The target is a desulfoferrodoxin family protein from Bacillota, possibly just one domain of it. The binder is a nanobody.

Target sequence: MPTKAADEEKLDVSQIENDWFITSDHPMTKEHYISFIAFATGEQVLVIKQYPEWALQTRIPKRKHGMLLWYCTKHGLFYQLI

Starting nanobody: QVQLVESGGGLVQAGGSLRLSCAASGSFRIIYIMGWYRQAPGKQREVVATSFISGRTKYADSVKGRFTISRDNDKNTVDLQMNNLKPEDTADYYCRAAARLPSGRSLYYWGQGTQVTVSS

Folding the sequences together gives this model.
């Protein structure tokens, strides 16, 4: 069961052109990192791998509504509505 | 390559104020996170404040209401206004940035630090 992210745990979401630009200050070390970000809409789920030792960042196509999910290797699966 | 240079540290009396500044330079496409961390002697480095490209900011609970982070995207600088300083704010303060390089890689960069000492 994914955990609903508290405000301080949420990924940062901004719009660039027709995309959501996703960033975070979450740790990205080999021992503690976010291993993927997923964007689920009513029709599709897009999953993008993230890599340790790299800063967390990705662009996803903008949709009116959706669920952003991510997996923290230490704390499990989280979600937020966007 | 991204270089971060902090300034503004020093000795201040409790209740006083300081403004830290960090300037980013070098080769990068975009800096999408800039923030401040601190490390007191014998303690782990902790986040103080973060400024995201969206304009969102985050603060450690211990500094909320006293510290204000601000960012100038044109100059690629981030400042930390520290008001009502307390002895427990004494630490080395580090600027950190997350940047996308011309190569396409996204990496974190750290400054060398600036010391803040708050005397009682």
């Amino acid at each position: 069961m994914p955990t609903k992210a508290a405000d301080e745990e949420k990924l940062d979401v901004s719009q660039i052109e027709n995309d959501w630009f996703i960033t975070s200050d979450h740790p990205m070390t080999k021992e503690h990192y976010i291993s993927f970000i997923a964007f689920a809409t009513g029709e599709q789920v897009l999953v993008i791998k993230q890599y340790p030792e790299w800063a967390l960042q990705t662009r996803i196509p903008k949709r009116k509504h959706g669920m952003l999910l991510w997996y923290c290797t230490k704390h499990g699966l989280f979600y937020q509505l966007i | 390559q991204v270089q971060l240079v902090e300034s503004g540290g020093g000795l201040v009396q409790a209740g006083g104020s300081l403004r830290l500044s960090c300037a980013a330079s070098g080769s990068f496409r975009i800096i999408y996170i800039m923030g401040w961390y601190r490390q007191a002697p014998g303690k782990q480095r902790e986040v103080v404040a973060t400024s995201f490209i969206s304009g969102r900011t985050k603060y450690a609970d211990s500094v909320k209401g006293r510290f204000t982070i601000s960012r100038d995207n044109d100059k690629n600088t981030v400042d930390l206004q520290m008001n009502n300083l307390k002895p427990e704010d004494t630490a080395d303060y580090y600027c950190r940035a997350a940047a996308r390089l011309p190569s396409g890689r996204s990496l974190y960069y750290w400054g060398q630090g600036t010391q803040v000492t708050v005397s009682s």

The site combines acidic target residues (Asp7, Glu8, Asp12, Asp25), a strand surface (Phe21, Thr23, Gln57) and a loop bearing Trp54 and Ala55. Numbering runs sequentially along each chain, without an antibody scheme. All structures and binding outcomes here are computed, not measured. Every swap is in the nanobody, and each mutant is built on the incumbent, the best design so far, replacing it only if predicted to do better.

In the model, do Phe52Leu and Arg100Asn tighten or loosen the complex?

Result: They tighten the modelled complex, and this mutant becomes the incumbent. In CDR2, Leu52 still meets target Asp12 and Asp25 but loses Ser24. In CDR3, Asn100 only grazes target Gln57, to which arginine hydrogen-bonded. Nearby, binder Tyr32 gains a hydrogen bond to the target's Leu56 backbone, while binder Thr50 and Arg56 each lose one. These mixed changes do not clearly explain the gain.

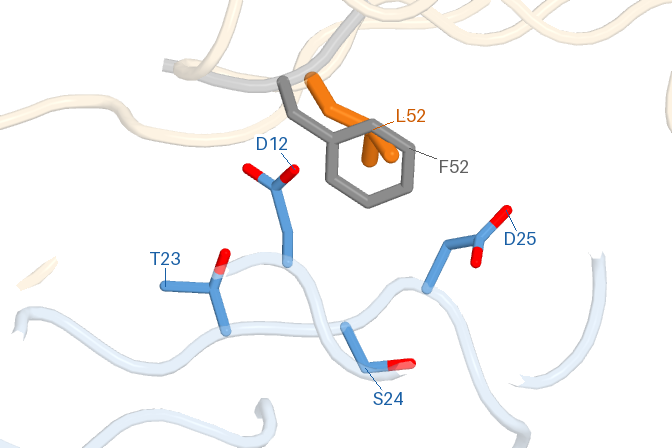
Phe52Leu beside target Asp12, Ser24 and Asp25, with the old side chain gray, the new one orange and target residues blue. Throughout, dashed lines are the polar contacts of just the one model drawn; the text follows the consensus of the predictions, so the two can differ.

How do Arg56Asn, Ala98Val and Ser106Thr affect predicted binding?

Result: Very unfavourably; no reliable pose emerges. In the incumbent, Arg56 hydrogen-bonds to the target's Asp7 backbone, Ala98 brushes target Ala55, and Ser106 hydrogen-bonds to target Ala55 and Gln57. Shorter reach at 56 or added branching near Ala55 could be responsible.

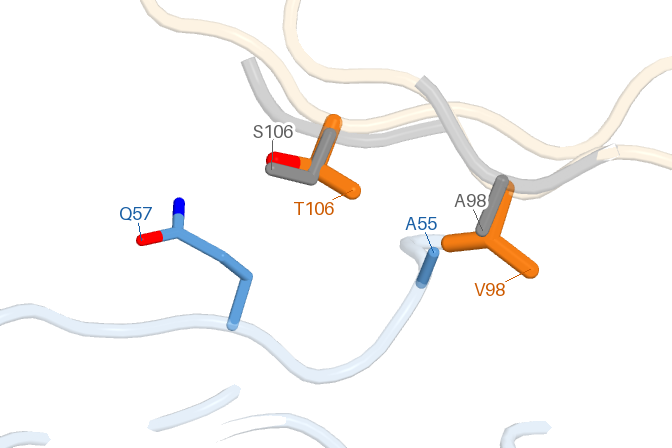
Ser106Thr and Ala98Val overlaid on the earlier pose, near target Ala55 and Gln57.

Can Arg105Tyr with Tyr108Val be regarded as beneficial?

Result: No, the pair is predicted to be highly detrimental, leaving the placement uncertain. These CDR3 residues lie against the target loop, Arg105 on Trp54 and Tyr108 on Ala55. Valine may be too short to replace the ring, but the swaps cannot be separated.

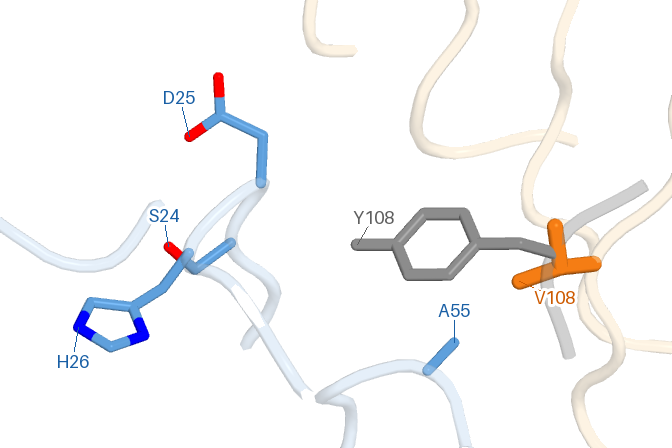
Tyr108Val near target Asp25, His26 and Ala55.

Do Leu52Trp and Arg105Ile tighten or loosen the modelled complex?

Result: They loosen it greatly, and the model cannot settle on a pose. Tryptophan may crowd target Asp12 and Asp25, where leucine fits, while isoleucine lacks arginine's long reach against target Trp54.

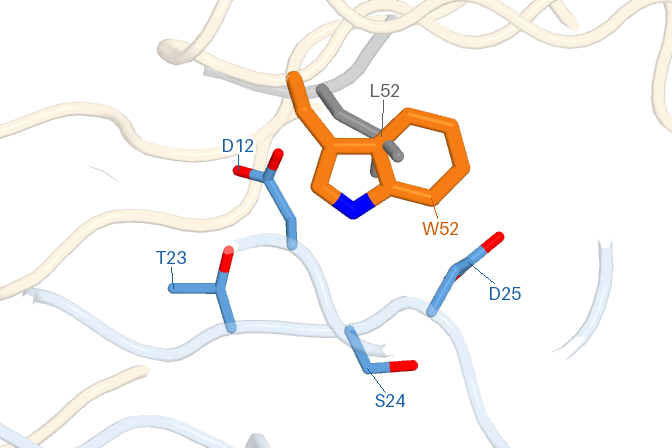
Leu52Trp near target Asp12, Ser24 and Asp25.

What is the effect of Lys58Asn on binding?

Result: Strongly unfavourable; predicted binding suffers and no dependable complex is found. Lys58 in CDR2 forms a salt bridge with target Asp25 and a hydrogen bond to the target's Glu8 backbone. Short, neutral asparagine cannot make that bridge, suggesting that both length and positive charge matter.

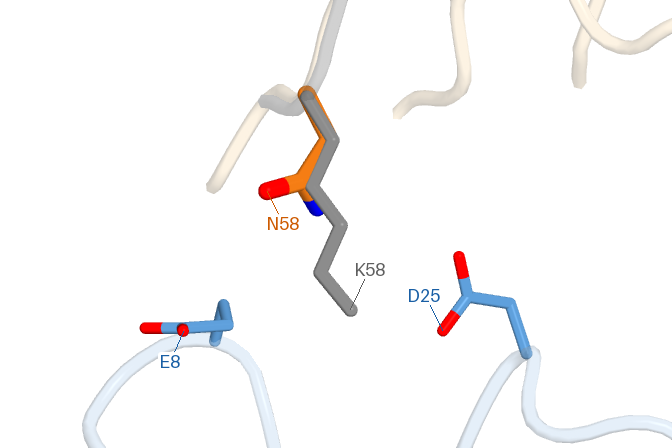
Lys58Asn overlaid on the earlier pose, near target Glu8 and Asp25.

Is Ser106Trp beneficial for engaging the target?

Result: No, it is severely detrimental in the model, which yields no trustworthy pose. Ser106 pairs backbone to backbone with target Ala55 and also hydrogen-bonds to Gln57. So close an approach probably leaves little room for an indole ring.

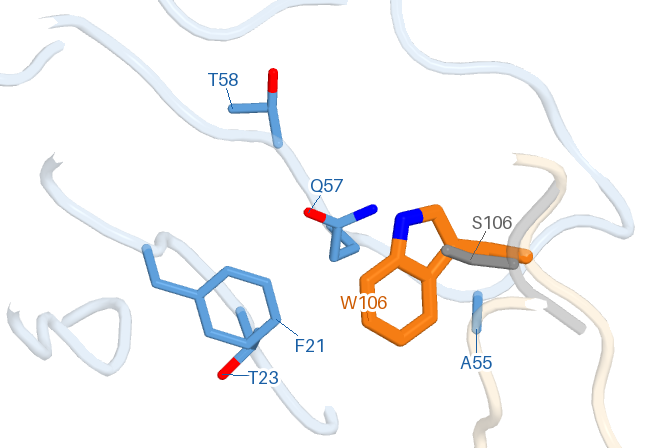
Ser106Trp overlaid on the earlier pose, near target Phe21, Ala55 and Gln57.

Do Arg56Lys, Leu107Pro and Tyr108Asp tighten or loosen the complex?

Result: They are predicted to loosen it sharply, leaving no clear pose. Lysine keeps the charge of Arg56, the partner of target Asp7, but has fewer hydrogen-bond donors. Proline constrains the backbone where Leu107 meets target Trp54, and aspartate replaces a ring against target Ala55 with a charge. Any of these could contribute.

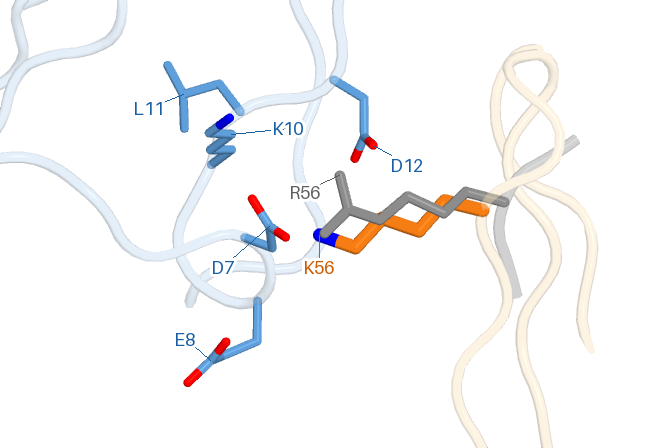
Arg56Lys near target Asp7, Lys10 and Asp12.

How would you characterise the effect of Ser54Gly with Tyr108Arg?

Result: Very unfavourable for predicted binding, with the pose unresolved. Binder Ser54 in CDR2 hydrogen-bonds to target Asp12 through both backbone and side chain, and glycine removes the hydroxyl. Arginine at 108 may also be a poor partner for nonpolar target Ala55.

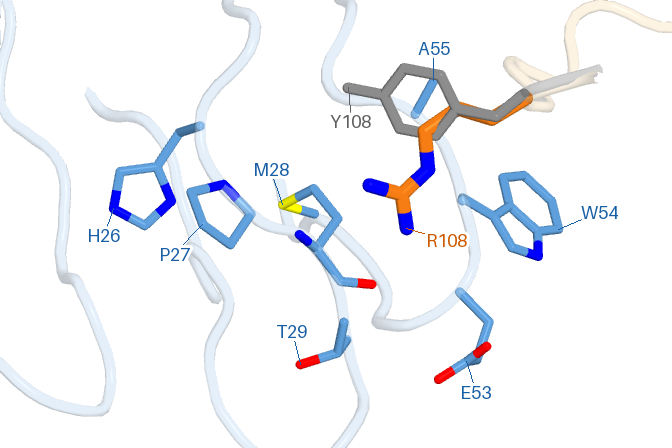
Tyr108Arg overlaid on the earlier pose, near target His26, Trp54 and Ala55.

Can Leu52Thr, Lys58Ile and Ser106Met be considered beneficial?

Result: No, the modelled outcome is far worse, without a credible complex. Threonine shortens the side chain facing target Asp12, isoleucine cannot form the salt bridge to target Asp25, and methionine adds bulk beside target Ala55. The single swaps at 58 and 106 suggest either of the last two could suffice.

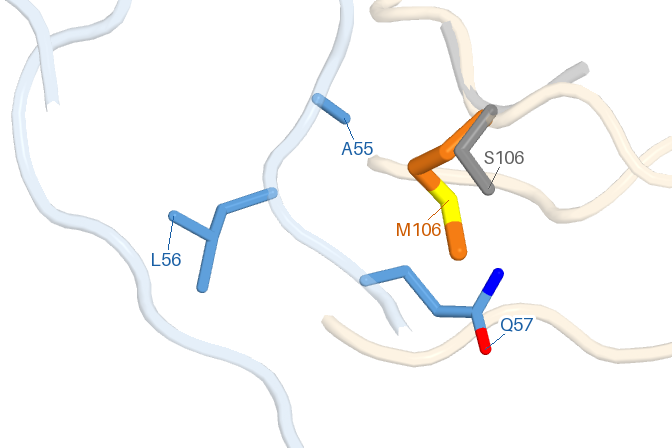
Ser106Met overlaid on the earlier pose, near target Ala55, Leu56 and Gln57.

In the model, do Ser54Thr, Ala98Asp and Asn100Leu tighten or loosen the complex?

Result: They loosen it markedly, and the predicted placement becomes unreliable. Threonine retains a hydroxyl for target Asp12, and Ala98 and Asn100 only skim target Ala55 and Gln57, so the old contacts explain little. A new negative charge at 98 is one possible cause.

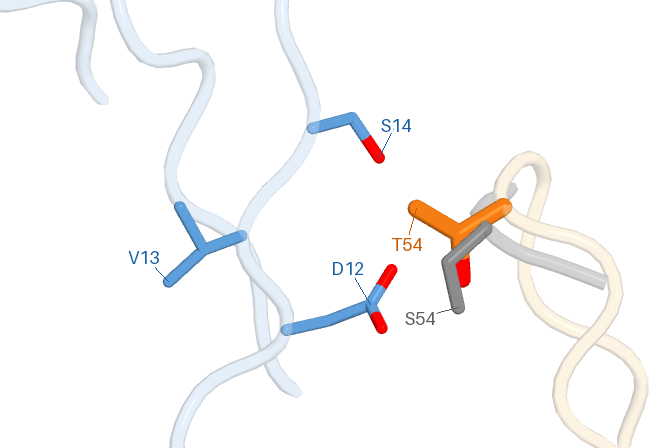
Ser54Thr overlaid on the earlier pose, near target Asp12, Val13 and Ser14.

What do Ser106Thr and Leu107Phe do to binding?

Result: Predicted binding suffers badly, and no firm pose remains. Both swaps enlarge residues facing the target loop, Ser106 at Ala55 and Leu107 at Trp54. Even these conservative changes may crowd it, though neither is tested alone.

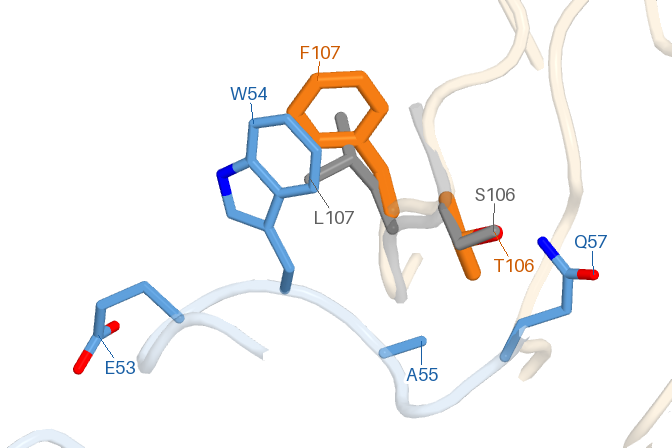
Ser106Thr and Leu107Phe overlaid on the earlier pose, near target Trp54, Ala55 and Gln57.

Is Ile31Val beneficial for engagement of the target?

Result: Yes, it is predicted to be beneficial, and this mutant becomes the incumbent. Neither residue at this CDR1 position makes steady contact with the target, so contacts do not explain the gain. An indirect effect on loop shape is possible.

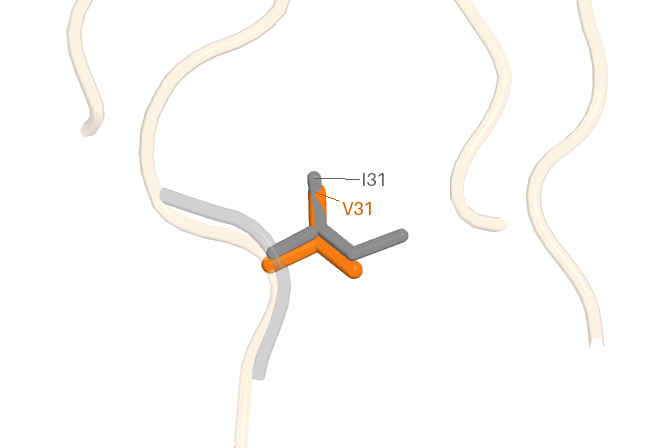
Ile31Val, with no target residue close enough to draw.

Does Arg56Gln tighten or loosen the modelled complex?

Result: It loosens it greatly, leaving no convincing pose. In this incumbent, Arg56 only lightly contacts target Asp7, Lys10 and Asp12, yet the swap stands alone. Its positive charge may complement this acidic region even without close bonds, and its guanidinium group can donate several hydrogen bonds.

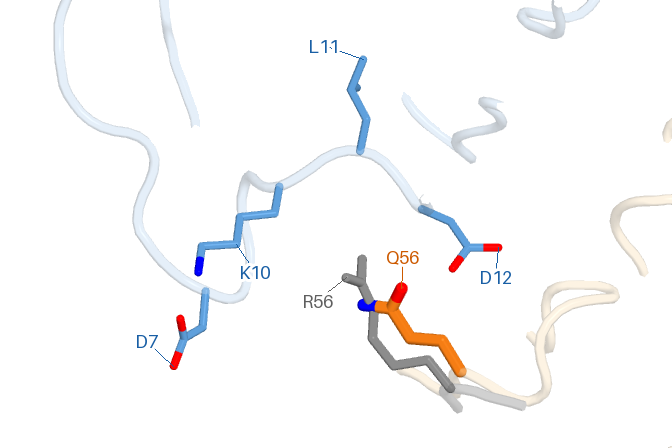
Arg56Gln near target Asp7, Lys10 and Asp12.

How does Ile53Ser affect binding to the target?

Result: Very unfavourably in the prediction, which no longer places the nanobody with confidence. Ile53 in CDR2 rests against target Phe21. Small, polar serine presumably cannot supply the hydrophobic cover that this ring favors.

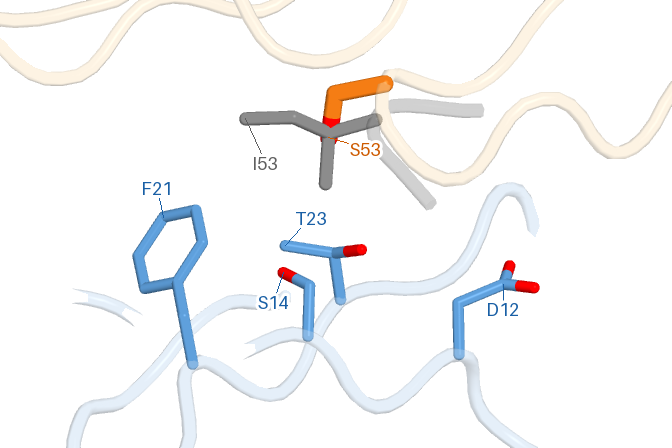
Ile53Ser near target Phe21 and Thr23.

Can Tyr32Phe, Leu52Phe and Ser103Asp be regarded as beneficial?

Result: Yes, they bring a large predicted gain and become part of the incumbent. Phe32 in CDR1 loses tyrosine's contact and hydrogen bond with target Leu56, keeps Phe21, Thr23 and Gln57, and adds Ala55. Phe52, the starting residue restored, spans target Asp12, Ser24 and Asp25, where leucine had come to touch only Asp12. Position 103 has no steady contact before or after. Better packing plausibly outweighs the lost hydrogen bonding, but no single swap can be credited.

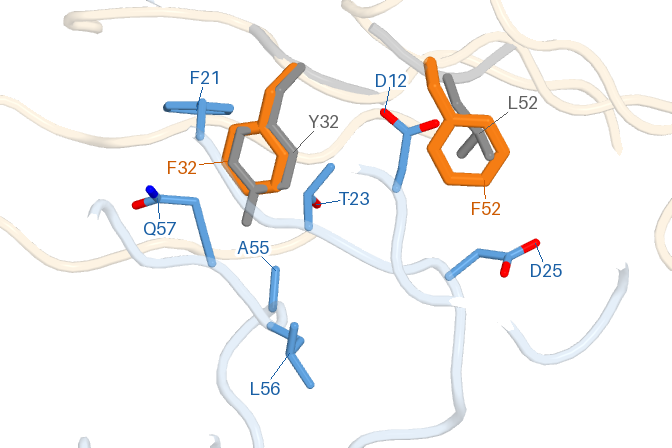
Tyr32Phe and Leu52Phe near target Asp12, Phe21, Asp25 and Ala55.

Do Ile30Val, Phe32Trp and Ala98Tyr tighten or loosen the complex?

Result: The modelled complex is much looser, with its pose in doubt. Valine trims Ile30, which contacts target Phe21. Tryptophan enlarges a ring already surrounded by target Phe21, Thr23, Ala55 and Gln57, and tyrosine adds bulk beside Ala55. Crowding or lost packing could each contribute.

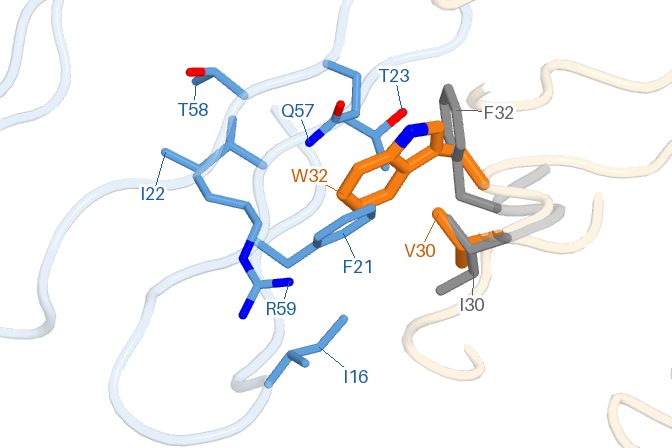
Phe32Trp and Ile30Val overlaid on the earlier pose, near target Phe21, Thr23 and Gln57.

What is the effect of Ser54Lys on binding?

Result: Unfavourable; predicted binding suffers, although a pose survives. Lysine gives up serine's hydrogen bond to target Asp12 and reaches instead to Ser14 and the Gln15 backbone. Binder Arg56 gains a salt bridge with target Asp12 but loses its bond to the Lys10 backbone. The new contacts apparently fail to repay the losses.

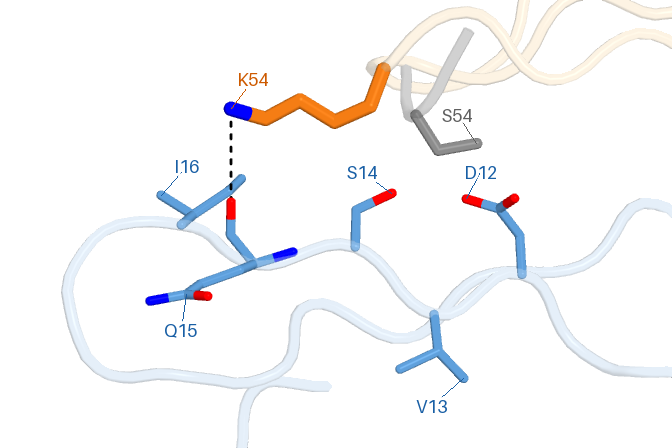
Ser54Lys near target Asp12, Ser14 and Gln15.

Is Phe32Val beneficial for engaging the target?

Result: No, it is predicted to be detrimental. Valine still touches target Phe21, Thr23 and Gln57 but loses Ala55. Binder Asn100 gains a hydrogen bond to target Gln57, while binder Ile33 loses contact with Asp25. The smaller side chain probably fills this space less well.

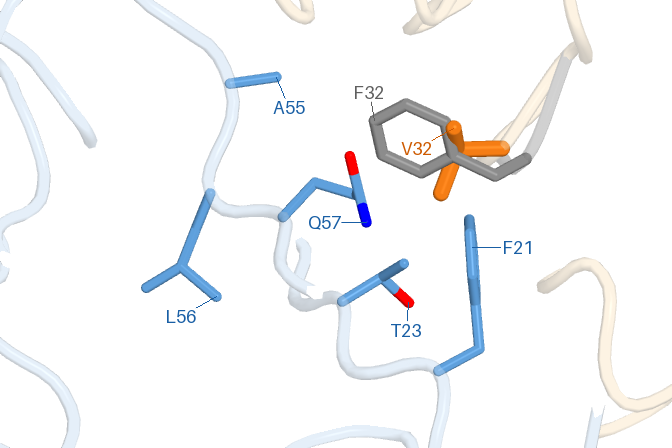
Phe32Val near target Phe21, Thr23, Ala55 and Gln57.

The best design overall carries Ile31Val, Tyr32Phe, Arg100Asn and Ser103Asp, with Phe52 restored. It is predicted to bind far better than the starting nanobody, through a confidently modelled interface.

Final nanobody: QVQLVESGGGLVQAGGSLRLSCAASGSFRIVFIMGWYRQAPGKQREVVATSFISGRTKYADSVKGRFTISRDNDKNTVDLQMNNLKPEDTADYYCRAAANLPDGRSLYYWGQGTQVTVSS

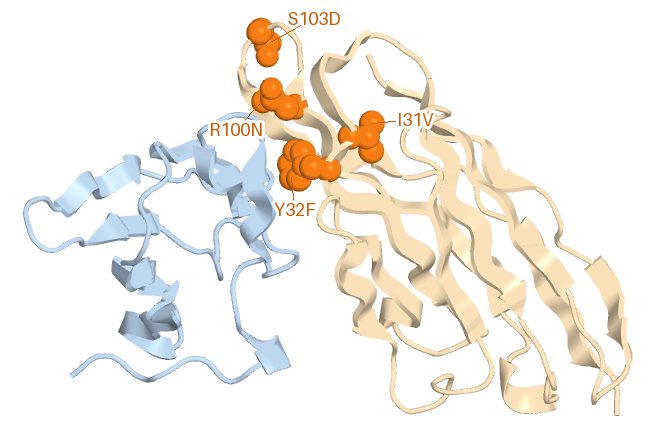
The final complex, with the target pale blue, the nanobody pale orange and side chains that differ from the start as orange spheres.

The predictions favor hydrophobic cover for target Phe21, supplied by binder Ile30, Phe32 and Ile53. On the acidic side, they favor long, positive Arg56 and Lys58, with Ser54 hydrogen-bonding to target Asp12 and Phe52 lying across Asp12, Ser24 and Asp25. At the target's Trp54 and Ala55, they favor a small Ser106 flanked by Arg105, Leu107 and Tyr108, although those three are only varied alongside other swaps.

The clearest predicted losses, each shown by a single swap, come from neutralising binder position 56 or 58, making 53 small and polar, or putting a bulky ring at 106. Shrinking 32 to valine or lengthening 54 to lysine costs less, but these are also best avoided.